An aspartate on one helix of the target, the PqqA binding protein from Pseudomonadota, stood at the edge of a nonpolar patch, and several residues of the starting nanobody gathered around it. All structures and binding changes described here were computed by a model, and none was measured.

Target sequence: MGEPRRVAFDHSVPLSIAKYFRFQWEPAQNCHVLLYPEGMVKLPGSAGEIMKRVDGTKSLDSIVEALQSAFPEAPDLRADVVDFLEVAHGNGWIRPANAQ

Starting nanobody (VHH): EVQLVESGGGVVQPGGSLRLSCAASGFTFKAPGMSWVRQAPGKGPEWVSSIFPKDGWKQYADSVKGRFTISRDNSKNTLYLQMNSLRPEDTALYYCAREVLEDESDWDKSSQGTLVTVSS

Predicted structure:
Amino acid sequence: MGEPRRVAFDHSVPLSIAKYFRFQWEPAQNCHVLLYPEGMVKLPGSAGEIMKRVDGTKSLDSIVEALQSAFPEAPDLRADVVDFLEVAHGNGWIRPANAQ
Amino acid sequence: EVQLVESGGGVVQPGGSLRLSCAASGFTFKAPGMSWVRQAPGKGPEWVSSIFPKDGWKQYADSVKGRFTISRDNSKNTLYLQMNSLRPEDTALYYCAREVLEDESDWDKSSQGTLVTVSS
Repeated sequence: MGEPRRVAFDHSVPLSIAKYFRFQWEPAQNCHVLLYPEGMVKLPGSAGEIMKRVDGTKSLDSIVEALQSAFPEAPDLRADVVDFLEVAHGNGWIRPANAQ
Repeated sequence: EVQLVESGGGVVQPGGSLRLSCAASGFTFKAPGMSWVRQAPGKGPEWVSSIFPKDGWKQYADSVKGRFTISRDNSKNTLYLQMNSLRPEDTALYYCAREVLEDESDWDKSSQGTLVTVSS
């Protein structure tokens, strides 16, 4: 049992948050969370900003573009966004269009 | 096993500075992202700052923007928080945490944190 498994997907297809989870802001902890029946996943900082854009209409490529536009002083974000979203896919937090 | 060891805390006057360190072992420091979290007396934990591993994308809570700077040294598996212009409301136990957690849990208990006290 090691690091969360990364599962690749087509970066050009829209992404949505899987229906099992509810994405929301948690003011007490100053971060976003994914809520599910047995608990929560904490999504602080950049993880929360990425997941805010997983809205069923944006692909990974479009999410990178949106983040670069919203955070113009950020570095090239692609490598970290790819890594995060592949982990999220492996954990079942997100669902690419045409995945199943 | 995963270990996170914080250091650099202390007692400082308002307006002062401190640099916190978090030495990490037992996992690949390059992934996932890392955060600083603080817990003031009688309060729940509060996210402060995060940094992503490859491109170094940094985020800060509004209350610390412009005063705190997060950084990492991947060759030393160490995360840093430079805290300037400290205020009494920054008094808290500060600890580092891995960002990606799969299950319901409190922030990682394997770290003990480092206490920062800002008082005149």

Numbering runs sequentially along each chain and follows no antibody scheme. The aspartate was target Asp80, and the patch included Ile50, Leu67, Phe71 and Leu77. Binder residues 52 to 57, around CDR2, covered this area, while CDR3 reached target Lys42, Pro44 and Trp93. The starting design served as the current lead until a variant outranked it.

Round 1 changed binder glycine 56, which only grazed target Pro75 and Asp80, to phenylalanine. The replacement was predicted to be strongly deleterious, and the variant could not be placed on the target with confidence. The loop probably needed the small size or backbone freedom of glycine.

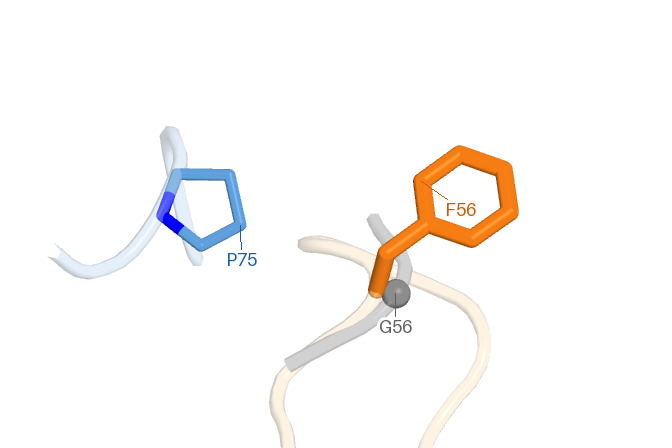
Glycine 56 to phenylalanine, overlaid on the lead's pose near target Pro75, with the old residue in gray, the new in orange and the target in blue. Each close-up shows one of several predicted models, with close polar atoms joined by dashes; the text counts only contacts that most of the models share.

In round 2, binder tryptophan 57 was changed to aspartate. Its indole ring had rested against target Ser46, Leu67, Phe71, Ala74 and Leu77. Predicted affinity fell sharply, and no reliable complex emerged. A short, charged side chain would leave this mostly nonpolar patch uncovered and be costly to remove from water.

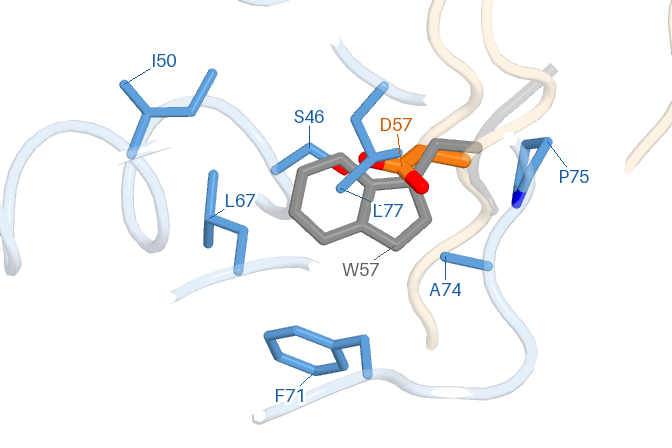
Tryptophan 57 to aspartate, overlaid on the lead's pose among target Leu67, Phe71 and Leu77.

Round 3 took binder aspartate 103, in marginal contact with target Tyr36 and Met40, to glutamine. This was predicted to be about neutral, and the current lead stayed. Glutamine only brushed target Met40, suggesting a peripheral position. Elsewhere, binder Lys54 lost its salt bridge to target Asp83, and binder Asp55 came near the like charge of target Asp76.

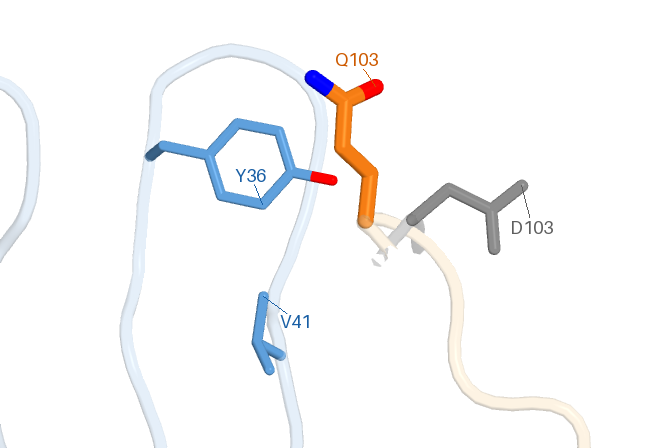
Aspartate 103 to glutamine, beside target Tyr36 and Val41.

Binder glutamine 59 lay against target Gly45 and Ser46, and round 4 changed it to tyrosine. Predicted binding was greatly reduced, with no trustworthy pose to inspect. One possibility is that a rigid ring could not fit so close to the start of the target helix.

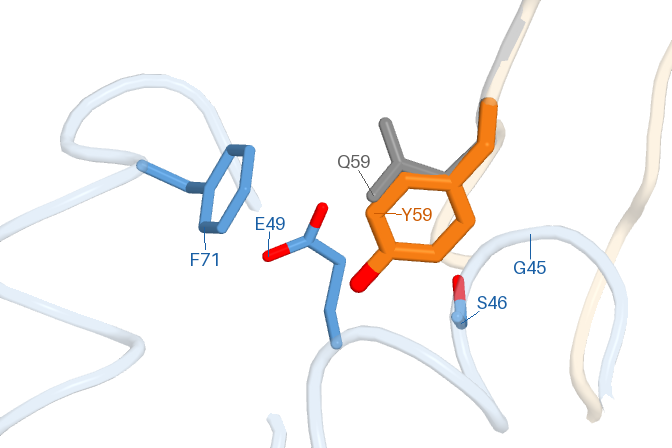
Glutamine 59 to tyrosine, overlaid on the lead's pose near target Gly45, Ser46 and Phe71.

The replacement in round 5 was binder phenylalanine 52 to lysine. The phenyl ring had touched target Ser46, Ile50 and Asp80. The variant was predicted to bind far more weakly, and its placement was uncertain. Despite the nearby acid, the space beside target Ile50 seemed to call for a nonpolar side chain.

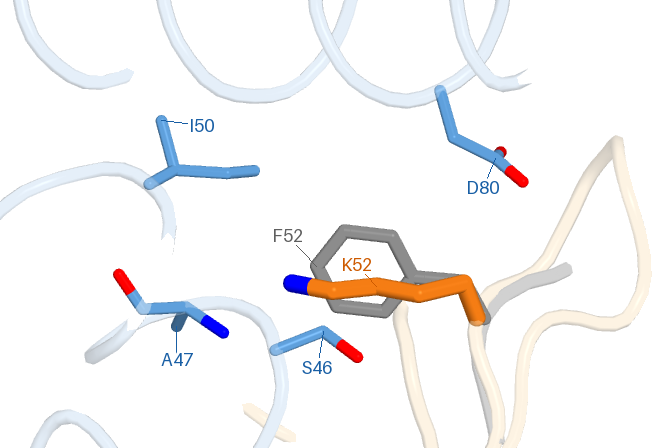
Phenylalanine 52 to lysine, overlaid on the lead's pose near target Ser46, Ile50 and Asp80.

Round 6 changed binder lysine 54 to tyrosine. The lysine had lain against target Asp80 and Asp83, with a backbone hydrogen bond to the first and a salt bridge to the second. The replacement was predicted to be very harmful and gave no dependable pose. Removing a positive charge from beside two aspartates may have contributed.

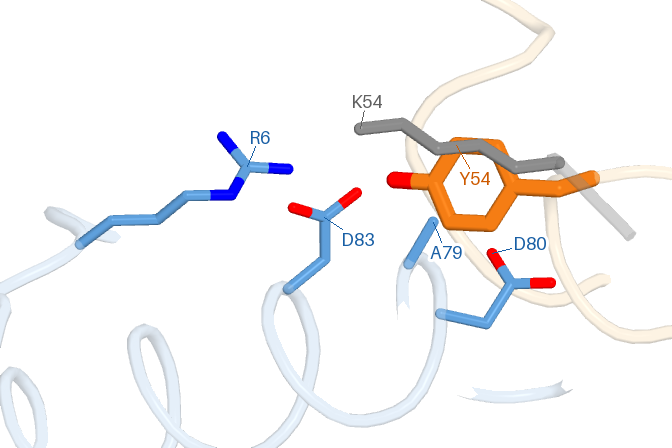
Lysine 54 to tyrosine, overlaid on the lead's pose near target Asp80 and Asp83.

In round 7, binder tryptophan 107, which leaned on target Lys42 and Pro44, was changed to leucine. Predicted affinity fell steeply, and the model settled on no convincing arrangement. Leucine is also nonpolar, so the broad, flat face of the indole was probably what suited the proline ring and the lysine's carbon chain.

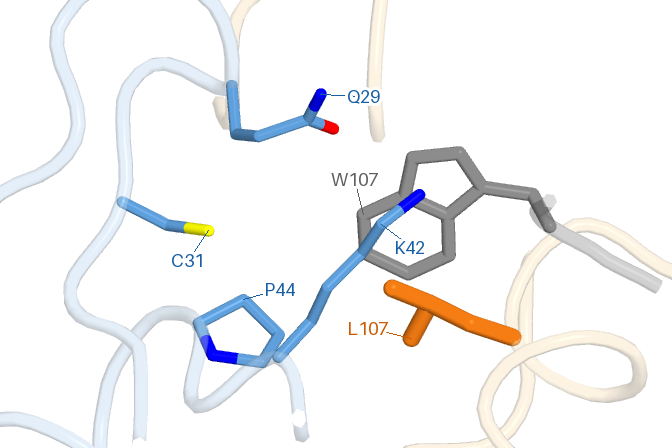
Tryptophan 107 to leucine, beside target Lys42 and Pro44.

Round 8 changed binder aspartate 55 to arginine. The aspartate had touched target Pro75, Asp76 and Leu77, and its backbone hydrogen bond to target Asp80 held two negative charges close together. The replacement was predicted to be beneficial, and this variant became the current lead. Arginine kept the hydrogen bond and the Pro75 contact, and relief of the repulsion was the likely gain. Binder Phe52, Trp57 and Trp107 also reached target Phe84, Ile50 and Cys31, respectively, while binder Pro53 lost contact with target Asp80.

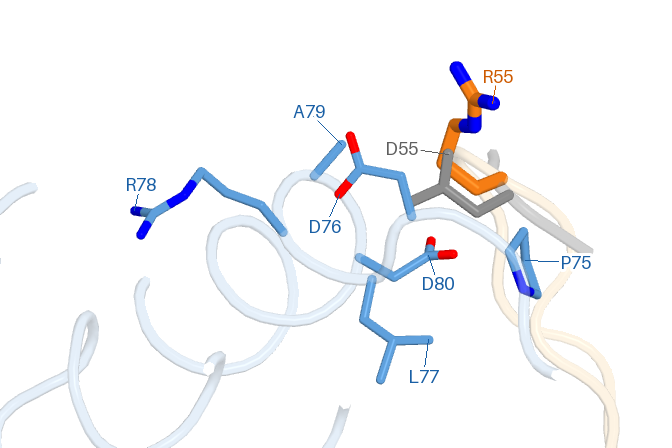
Aspartate 55 to arginine, beside target Pro75, Asp76 and Asp80.

With Arg55 carried forward, round 9 took binder tryptophan 57 to arginine. The ring had covered target Ser46, Ile50, Leu67, Phe71 and Leu77. Predicted binding was much reduced, and no reliable pose was found. Arginine is large, so size alone was apparently not enough, and its charge probably suited this patch as poorly as that of aspartate.

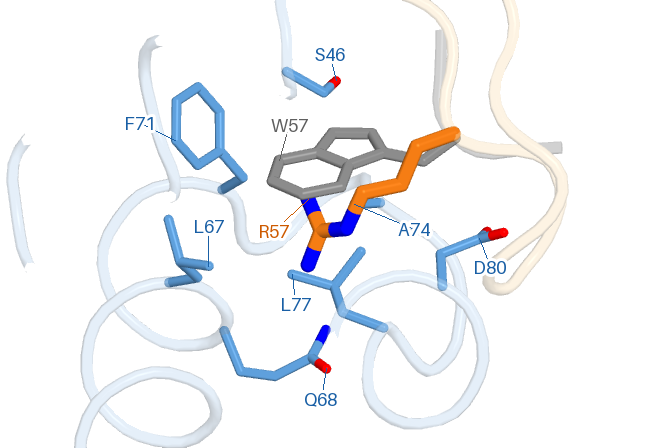
Tryptophan 57 to arginine, overlaid on the lead's pose among target Leu67, Phe71 and Leu77.

Round 10 changed binder arginine 55, with its contact to target Pro75 and backbone hydrogen bond to target Asp80, to tyrosine. This was predicted to be highly deleterious, leaving the complex poorly defined. Tyrosine also avoids charge repulsion, so arginine may have offered something more, such as attraction to the acidic surface or a flexible fit.

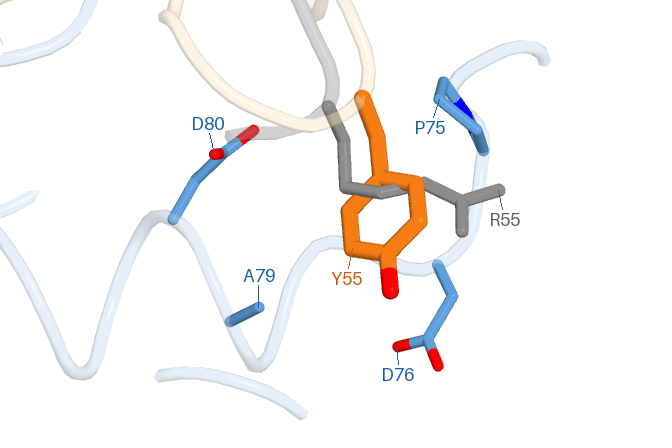
Arginine 55 to tyrosine, beside target Pro75, Asp76 and Asp80.

In round 11, binder phenylalanine 52 was changed to histidine. In the current lead it had contacted target Ser46, Ala47, Ile50, Asp80 and Phe84. Predicted affinity fell a long way, and the variant had no credible placement. As with lysine, polarity was the likely problem, and keeping a ring did not compensate.

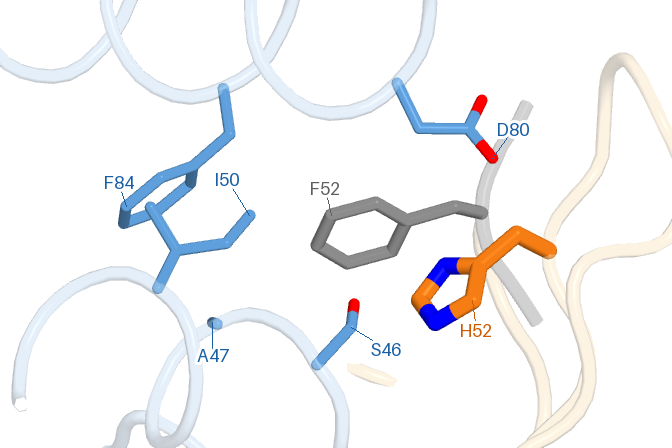
Phenylalanine 52 to histidine, among target Ile50, Asp80 and Phe84.

Round 12 tried binder lysine 54 to tyrosine again, now next to Arg55. The lysine had touched target Ala79, Asp80 and Asp83, with a backbone hydrogen bond to Asp80. The variant was predicted to bind more weakly than the current lead. Tyrosine kept those contacts and added a hydrogen bond to target Asp83, and binder Asp106 gained a salt bridge to target Lys42. The contacts therefore did not explain the loss, though the missing positive charge might.

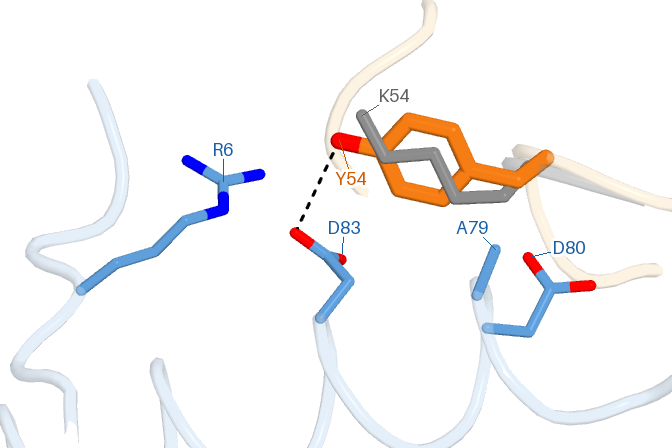
Lysine 54 to tyrosine, beside target Ala79, Asp80 and Asp83.

Binder tryptophan 57, still spanning target Ser46, Ile50, Leu67, Phe71 and Leu77, was changed to valine in round 13. The replacement was predicted to be severely harmful, and no pose could be trusted. Valine is nonpolar but probably too short to cover the patch. Taken together, the variants at this position suggested a need for both bulk and a nonpolar surface.

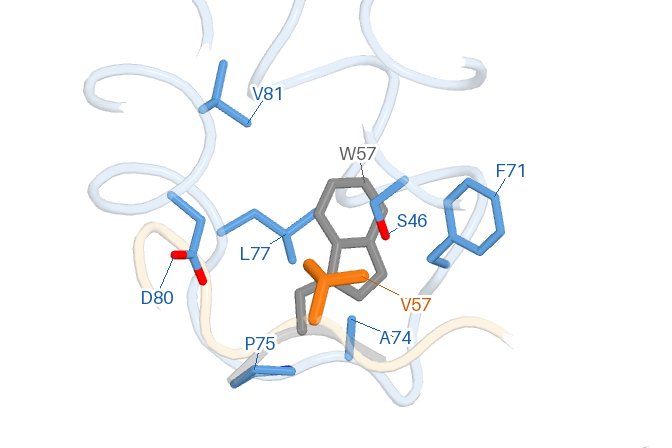
Tryptophan 57 to valine, overlaid on the lead's pose near target Ser46, Phe71 and Leu77.

Round 14 took binder leucine 101, which rested on target Trp93, to valine. Predicted binding was essentially unchanged, and leucine was retained. Valine instead touched target Pro4 and made a backbone hydrogen bond to target Asn91, apparently an even trade.

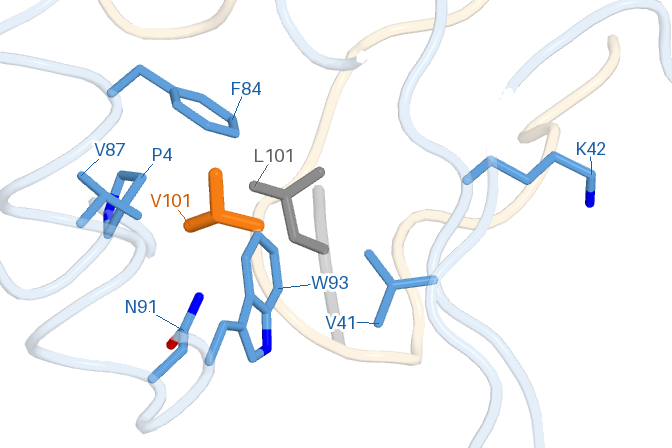
Leucine 101 to valine, near target Pro4, Asn91 and Trp93.

Round 15 changed binder phenylalanine 52, still against target Ser46, Ala47, Ile50, Asp80 and Phe84, to methionine. Predicted affinity rose sharply, and the variant became the current lead. Methionine kept all these contacts except Ala47, and binder Arg55 picked up target Asp76. Such similar contacts hardly accounted for so large a gain. A flexible thioether may have fitted between the helices better than a rigid ring, without the polarity of lysine or histidine.

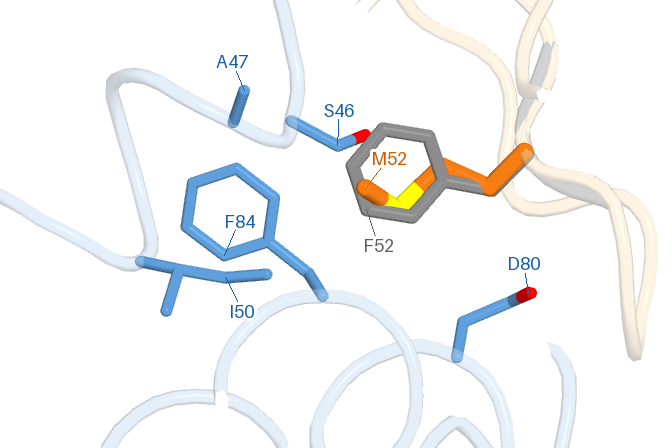
Phenylalanine 52 to methionine, among target Ser46, Ile50, Asp80 and Phe84.

With Met52 in place, round 16 repeated binder tryptophan 107 to leucine. Here the tryptophan had hydrogen-bonded to target Gln29 and lain against target Cys31, Lys42 and Pro44. The replacement was predicted to be deleterious. Leucine made no lasting contact with the target, probably for lack of reach, and a new contact between binder Glu46 and target Asn30 did not make up the difference.

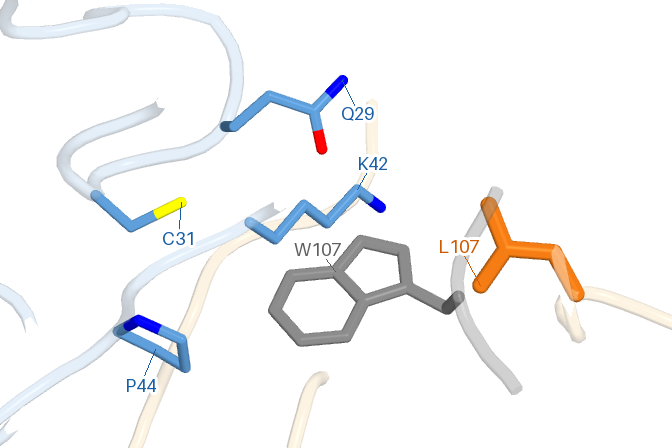
Tryptophan 107 to leucine, near target Gln29, Cys31, Lys42 and Pro44.

In round 17, binder proline 32, a CDR1 residue with no consistent target contact, was changed to tyrosine. Predicted binding was improved, and the replacement was kept. Tyrosine lay along target Gly2, Glu3 and Pro4, and binder Thr28 formed a hydrogen bond with target Gly2, backbone to backbone. Binder Arg55 lost its contact with target Asp76, but extending the interface onto the target's N-terminal segment probably outweighed this.

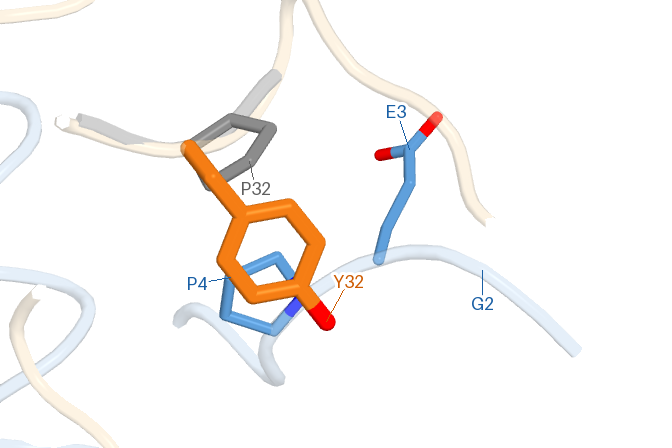
Proline 32 to tyrosine, beside target Gly2, Glu3 and Pro4.

The best design overall combined aspartate 55 to arginine, phenylalanine 52 to methionine and proline 32 to tyrosine. It was predicted to bind far more tightly than the starting nanobody, and its interface was modelled with confidence.

Final sequence: EVQLVESGGGVVQPGGSLRLSCAASGFTFKAYGMSWVRQAPGKGPEWVSSIMPKRGWKQYADSVKGRFTISRDNSKNTLYLQMNSLRPEDTALYYCAREVLEDESDWDKSSQGTLVTVSS

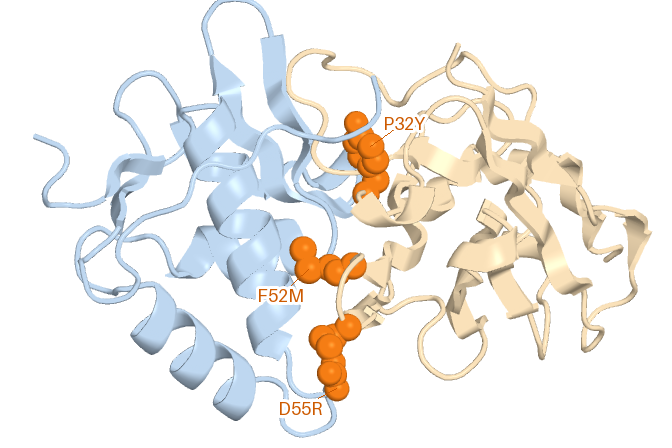
The whole final complex, with the target in pale blue, the binder in pale orange and the side chains that differ from the start as orange spheres.

Against this target, the predictions favored a nonpolar core with a positive rim. In the core, binder position 57 did best with the broad ring of tryptophan over target Ile50, Leu67, Phe71 and Leu77, and position 52 with a flexible, nonpolar methionine beside target Ile50 and Phe84. At the rim, binder Lys54 and Arg55 suited the acidic helix bearing target Asp80 and Asp83. In the final model, the backbone of binder residues 54 to 57, including Gly56, hydrogen-bonded to target Asp80.

Farther out, the predictions favored binder Trp107 against target Lys42 and Pro44, binder Gln59 against target Gly45 and Ser46, and binder Tyr32 along the target's N-terminus. Binder Trp47 hydrogen-bonded to target Gln29 and Asn30 but was never varied, while binder positions 101 and 103 each tolerated a mild replacement. The binder choices they disfavored were charged or small residues at 57, polar ones at 52, an acid at 55, leucine at 107, and the aromatic rings tried at 54, 55, 56 and 59.